User: My target is an SCP2 domain-containing protein from a Chloroflexota bacterium: MASVADIFKALPSRFNAEKAGSFNASVLFDLSGDDGGQWHVVIANGQCDVGEGSIDNPTATIRMAASDYADMVSGKLNPMAAFMTGKVKVEGDLNTVMKFQQIFGM

My starting binder is a nanobody: QVQLQQSGGGLVQAGGSLRLSCAASGRTSSIVVNGWFRQAPGKEREFVGGIFKRGGFATYADSVRGRFTISRDDAKATVYLQMNSLKPEDTAVYYCATILSSSGTLIFGGGPIWGQGTQVTVSS

Predicted starting complex, target first:
Amino acid sequence: MASVADIFKALPSRFNAEKAGSFNASVLFDLSGDDGGQWHVVIANGQCDVGEGSIDNPTATIRMAASDYADMVSGKLNPMAAFMTGKVKVEGDLNTVMKFQQIFGM
Amino acid sequence: QVQLQQSGGGLVQAGGSLRLSCAASGRTSSIVVNGWFRQAPGKEREFVGGIFKRGGFATYADSVRGRFTISRDDAKATVYLQMNSLKPEDTAVYYCATILSSSGTLIFGGGPIWGQGTQVTVSS
């Protein structure tokens, strides 16, 4: 089973620069439980940078269990289903999270 | 508060179509996501599809993609599930659901607001 770190290391390969266009934002992932931690994704100038740890003033924060995040990325858990059942919690700009889904194919 | 009233279910032959309705009342401006779930006898409730109110982005479970469509009538605060090419496996109680937010932020522990359920039965 892929670790959260492996998932975030692979995330730039899912980045769709065409769908991103001129979109700029930062998203903080606050993952709980085993294999949890904080990760950030910055989208700027048609590029994506991923790093471990918190960032100041993210455009949105996504909070969920690390195991649910892994299930989401592997296709076992539909992202909309996760959101609607409370497995994913969003703080900040929800439109950013919606755009994030489009850009990374999630 | 938001309340959801469902209608439009029933019995239909395989290959047929039904449209389910989910009318919202109350503080409907708080709605950020509308969704549909279903529960067949002896099974857990499963996701069918959902749509963000803003932007109209919709996604569907693989088992219904291409056959089911979610649409909205914002003036009536009503969400529809158009179900085409129905199969006996689609037999279930269908529930509409909403996620509420006052500022676009989902609050922990809020969970979705559920409709009362509508039976759909597809005969072979």

Where do they meet?

Model: On a largely hydrophobic, helical patch. With each chain numbered sequentially, binder V33, F37, F47, T59, I99 and P112 gather around target M80, F83 and M84, while binder V32 meets target L94 and binder F52 spans target M80, L94 and M98. All structures and outcomes here are computed predictions, with no binding measured.

User: If L106->N/G111->D were made, would binding suffer?

Model: No, predicted binding improves greatly, and this becomes the working design. In CDR3, L106 only grazes target V90, whereas N106 forms a backbone hydrogen bond with target G92. D111 brushes target M84 and K89, and binder G109 and G110 gain backbone bonds to target K89 and F83, respectively. The loop seems better seated, though neither substitution can be credited alone.

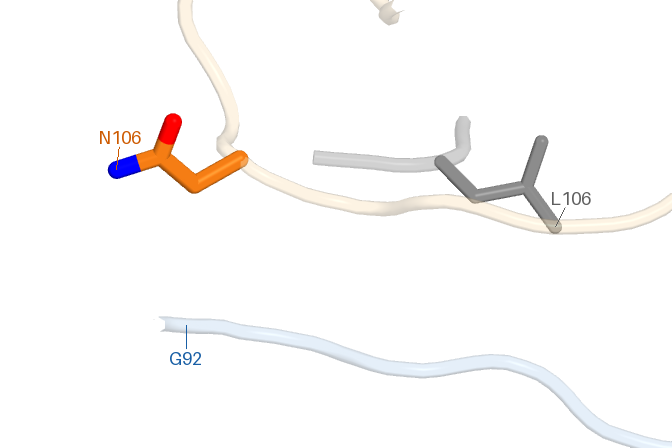
L106->N near target G92, with the old binder overlaid on the new pose (old side chain gray, new orange, target blue). These views use one predicted model apiece and draw its polar contacts as dashes; the text follows the consensus of the predictions, so the two can differ.

User: What happens to binding with I99->F/F108->Y/G109->D?

Model: It probably deteriorates. F99 keeps target F83 but loses M84, although Y108 adds packing on target V90. D109 rests against target K89 without glycine's hydrogen bond, and binder G110 loses its bond too.

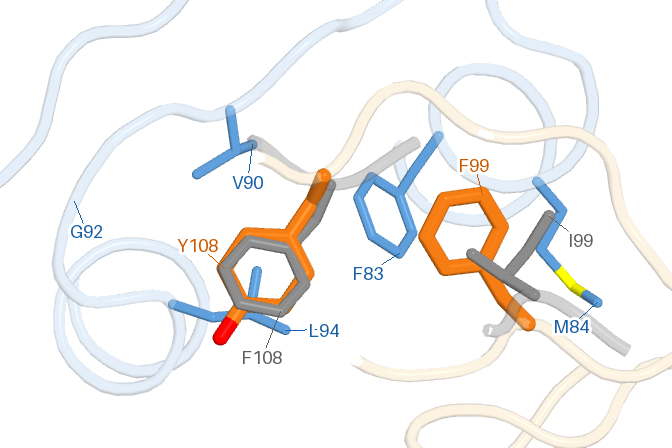
F108->Y/I99->F with target F83, M84, V90 and L94.

User: Does binding survive G50->D/F52->I intact?

Model: No, it is predicted to weaken sharply, and the mutant cannot be placed reliably. Both CDR2 positions previously face target M80, so a charge beside that greasy surface may be costly, as may losing the ring.

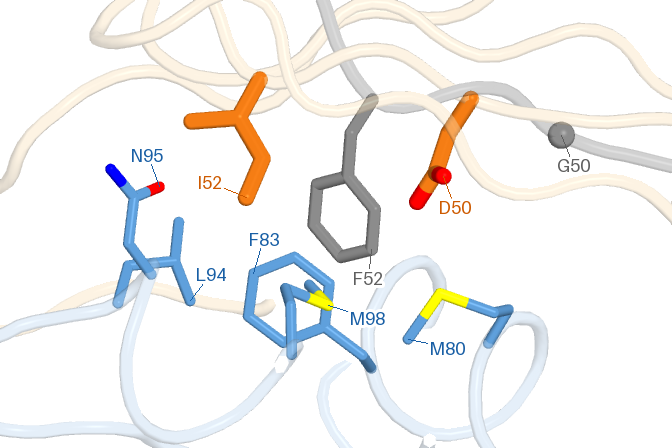
G50->D/F52->I with target M80, L94 and M98.

User: Should I expect F52->L/N106->Y/P112->T to boost binding?

Model: No, expect a steep decline. L52 keeps target M98 but loses M80 and L94. Y106 retains the bond to target G92 and T112 gains one to target M84's backbone, but binder G109 and G110 lose theirs.

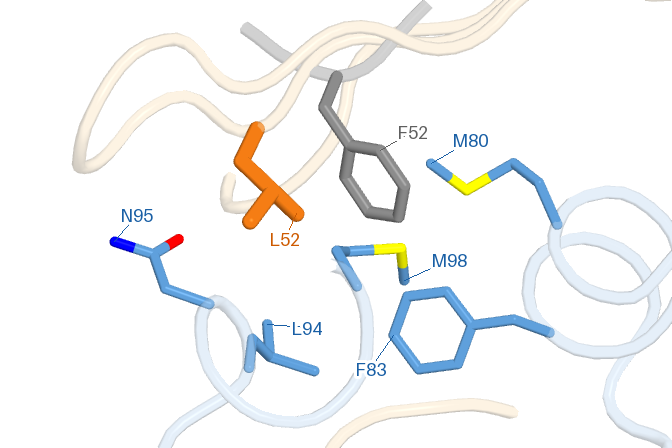
F52->L with target M80, L94 and M98.

User: Does the G35->D/G50->R/I107->A/G110->A mutant bind less well than the working design?

Model: Yes, far less well in the prediction, with no dependable pose. G35 and G50 lie close to target M84 and M80, so larger, charged replacements may crowd those methionines. A107 also lacks most of the side chain that meets target E91.

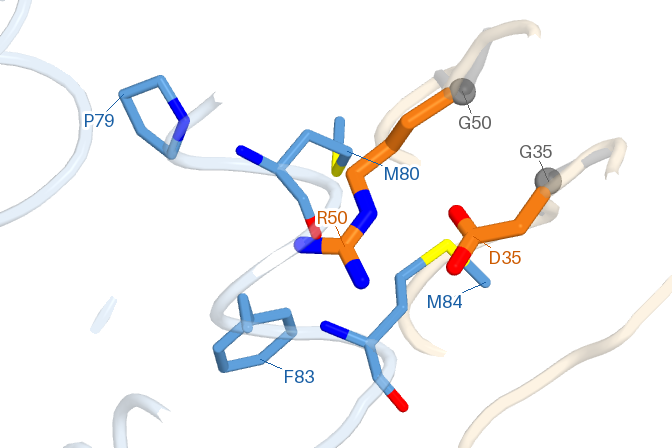
G35->D/G50->R overlaid on the earlier pose, with target M80, F83 and M84.

User: How's binding affected by F52->L/F57->W/G109->L?

Model: Negatively, as modelled. W57 settles against target M80 and Q102, and L109 trades its hydrogen bond for packing on target G86 and K89. But L52 misses target L94, and binder G110 loses its bond to target F83. The added packing apparently fails to compensate.

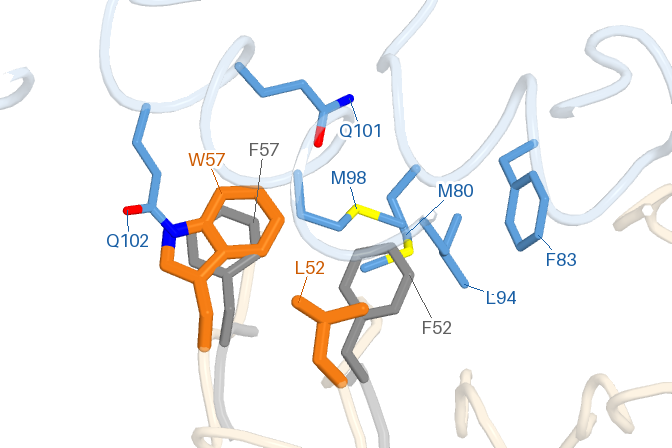
F52->L/F57->W with target M80, L94, M98 and Q102.

User: Would binding suffer with F52->E/T59->F/T105->N/G110->L?

Model: Yes, a large loss is predicted, and the pose is uncertain. E52 would bring charge to hydrophobic target M80, L94 and M98, while F59 lacks the hydroxyl that presumably bonds T59 to target N78. Either could contribute, as could the CDR3 changes.

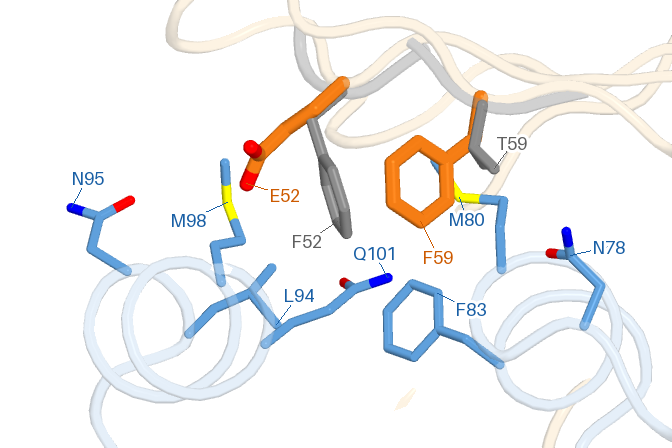
F52->E/T59->F overlaid on the earlier pose, with target N78, M80, L94 and M98.

User: What happens when the binder carries V33->A/F52->M/L100->I/F108->Y?

Model: Predicted binding improves, making this the working design. A33 gives up most of valine's contact with target M80, F83 and M84, while M52 keeps phenylalanine's partners and adds target F83. Flexible methionine may fill the room alanine leaves. Y108 adds packing on target V90, and position 100 has no stable contact either way.

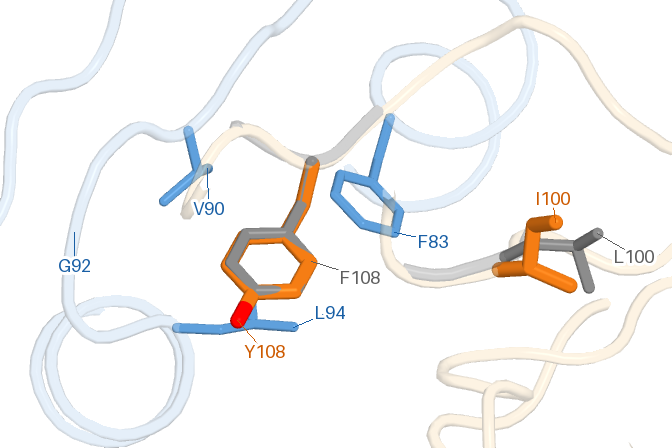
F108->Y/L100->I with target F83, V90 and L94.

User: Does binding come through M52->I/G110->I/P112->R intact?

Model: No, computed binding weakens greatly. Shorter, branched I52 loses target F83 and L94. I110 exchanges its backbone bond with target F83 for packing on K89, and R112 reaches target T85. Binder T59 also loses its bond to target N78.

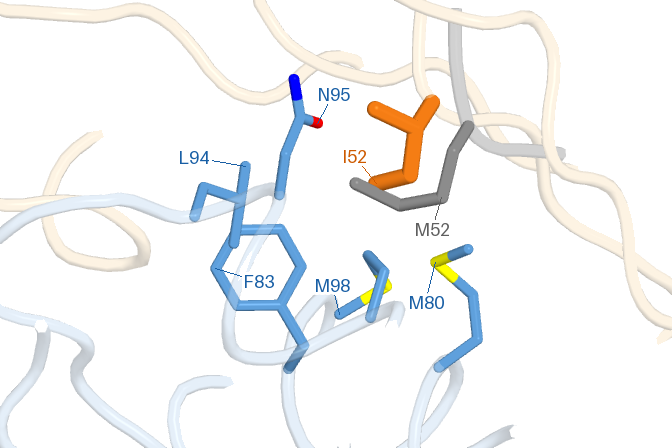
M52->I with target M80, F83, L94 and M98.

User: Is a boost likely from T59->S/G109->I/G110->V?

Model: No, expect a decline. S59 preserves threonine's contacts, but CDR3 appears to slip: I109 takes over Y108's packing on target F83 and its backbone bond with target V90, while V110 loses the bond to F83.

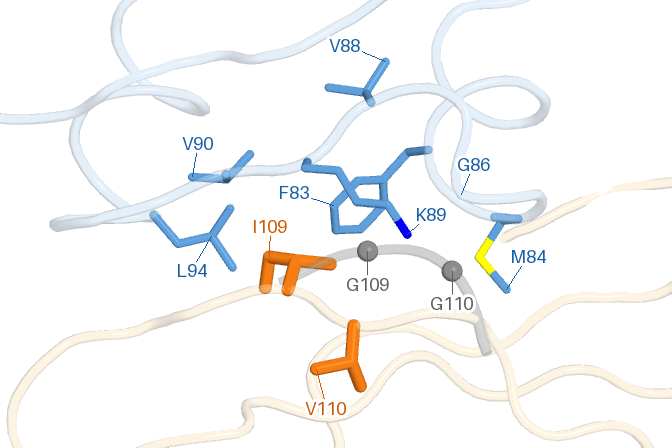
G109->I/G110->V with target F83, K89 and V90.

User: Does V32->T/A97->T/G110->W bind less well than the working design?

Model: Yes, predicted binding is much poorer. T97 sits more closely against target M84, but T32 loses valine's light contacts. W110 merely skims target G86 and K89, without the bond to F83. The loop may need a backbone shape that glycine adopts most easily.

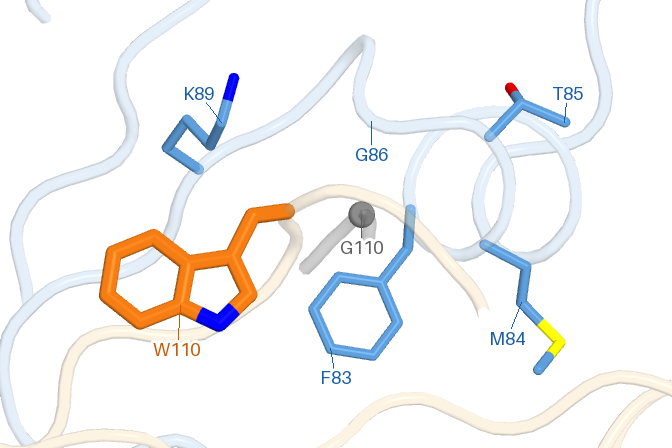
G110->W with target F83, G86 and K89.

User: How's binding affected by G35->M/G50->S/Y108->W?

Model: Very negatively, by prediction. There is no trustworthy pose, so contacts cannot explain it. Once again, though, the glycines beside target M84 and M80 acquire side chains where room may be scarce.

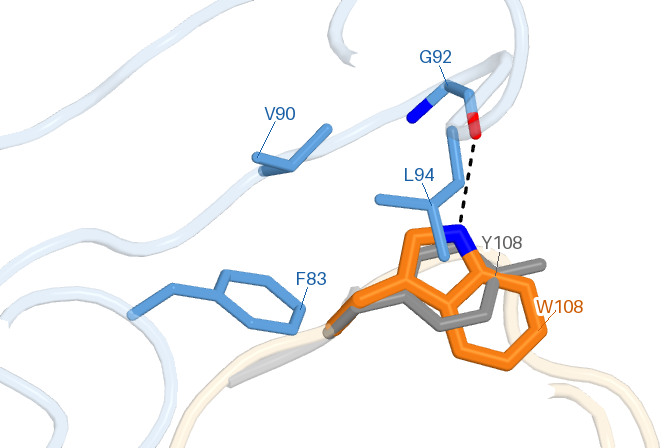
Y108->W with target F83, V90 and L94.

User: If T59->S/I107->V/Y108->R/G109->K were made, would binding suffer?

Model: Yes, modelled binding suffers badly. S59 holds its contacts, but V107 loses packing on target E91, and R108 and K109 find no lasting partner. The backbone bonds to target F83, V90 and G92 all disappear. Arginine is probably a poor match for the hydrophobic surface that tyrosine covers.

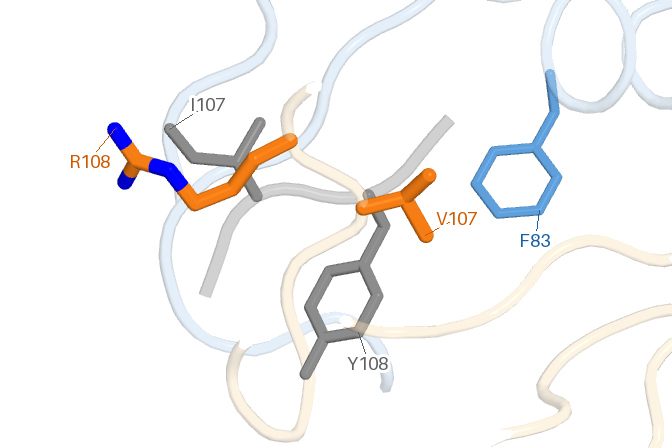
Y108->R/I107->V near target F83, with the old binder overlaid on the new pose.

User: What happens with F57->I/Y108->F/G109->H?

Model: Expected binding deteriorates sharply. I57 only brushes target Q102, and F108 keeps tyrosine's contacts. H109 leans on target K89 instead of hydrogen bonding to it. These modest changes don't explain so large a drop.

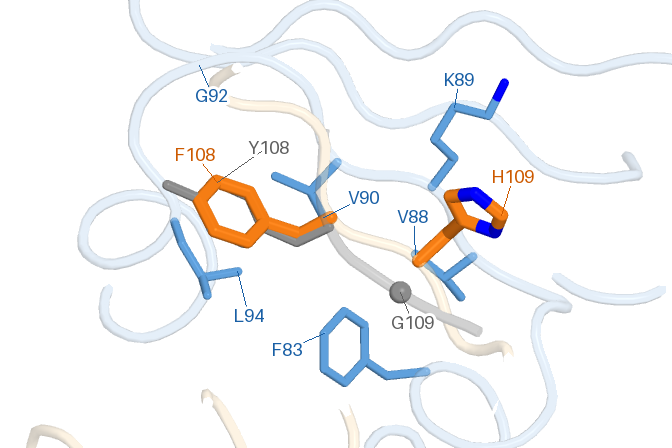
Y108->F/G109->H with target F83, K89, V90 and L94.

User: Does binding survive T98->Y/Y108->W intact?

Model: No, it weakens in the prediction. Y98 loses a faint contact with target M84, while W108 keeps tyrosine's partners and adds a hydrogen bond to target G92's backbone. The contacts leave the decline unexplained.

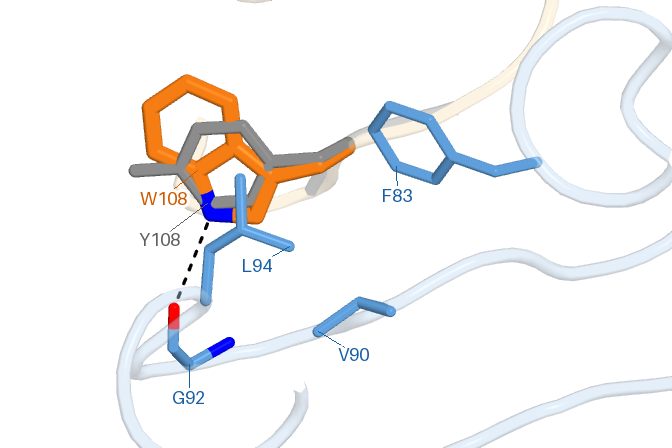
Y108->W with target F83, V90, G92 and L94.

User: Should I expect N106->L/Y108->W to boost binding?

Model: No, expect a decline. L106 keeps the backbone bond to target G92, so that bond doesn't require asparagine. W108 again adds its own bond to G92. Its bulk may carry a cost, but no mutant tests it alone.

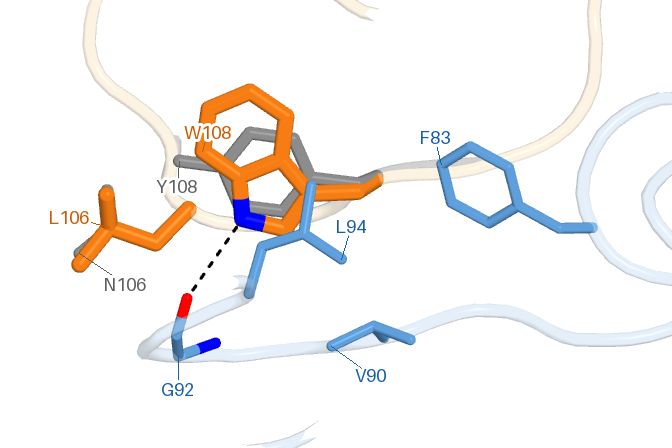
N106->L/Y108->W with target F83, V90, G92 and L94.

User: Does F57->L/N106->R/Y108->E bind less well than the working design?

Model: Yes, much less well, as computed. E108 retains the backbone bond to target V90 but loses the ring's packing on F83, V90 and L94, suggesting that backbone pairing alone is insufficient. R106 loses the bond to target G92, and position 57 remains without stable contact.

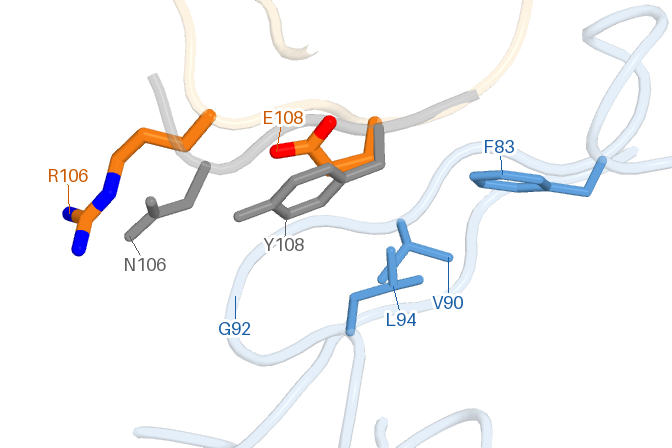
N106->R/Y108->E with target F83, V90, G92 and L94.

User: How's binding affected by V32->I/I99->V/S102->R?

Model: Positively, in the prediction, so these substitutions are kept. In CDR1, the longer I32 packs against target F83, which valine only grazes. The smaller V99 still meets target F83 and M84, and position 102 makes no stable contact before or after. A snugger fit around F83 is a plausible reason.

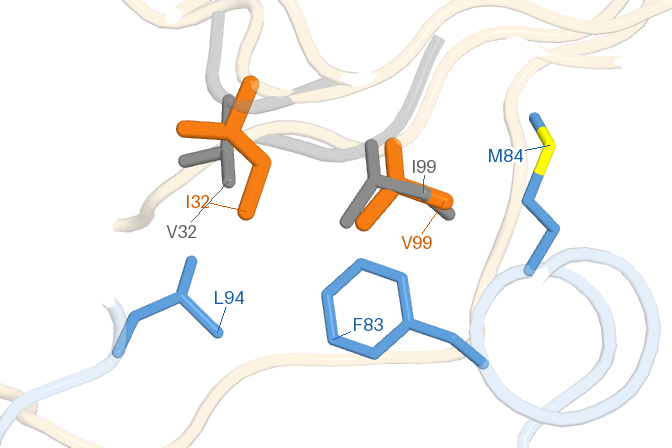
V32->I/I99->V with target F83, M84 and L94.

User: Which design is best overall?

Model: That last mutant, which has a confidently modelled interface and far better predicted binding than the start: QVQLQQSGGGLVQAGGSLRLSCAASGRTSSIIANGWFRQAPGKEREFVGGIMKRGGFATYADSVRGRFTISRDDAKATVYLQMNSLKPEDTAVYYCATVISRSGTNIYGGDPIWGQGTQVTVSS

It carries V32->I/V33->A/F52->M/I99->V/L100->I/S102->R/L106->N/F108->Y/G111->D.

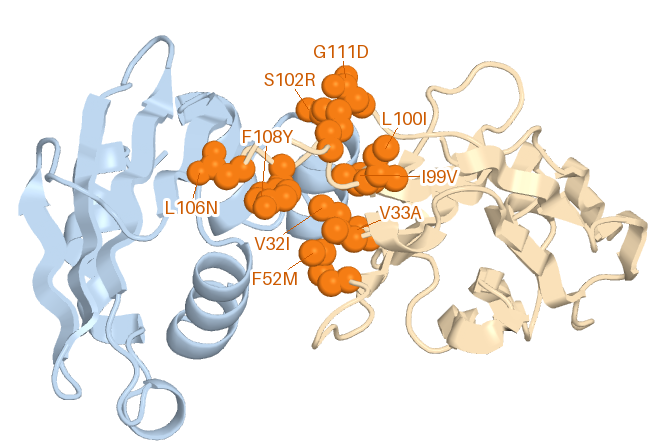
The whole final complex, with the target pale blue, the binder pale orange and side chains that differ from the start as orange spheres.

User: What does this target want from a binder?

Model: The predictions favor hydrophobic cover over target M80, F83, M84, L94 and M98. The binder supplies flexible M52, aliphatic I32 and V99, and the framework rings F37 and F47, with T59 hydrogen bonding to target N78 alongside.

They also favor a CDR3 anchored by its backbone, with binder N106, Y108 and G110 bonded to target G92, V90 and F83, respectively, and binder I107 against target E91. Binder position 108 seems to want a tyrosine or phenylalanine ring over target F83 and L94.

On the binder, they argue against charge at 52 or 108, leucine or isoleucine at 52, tryptophan at 108, and replacing the glycines at 35, 50, 109 and 110. Every mutant combines several substitutions, so each of these preferences remains an inference.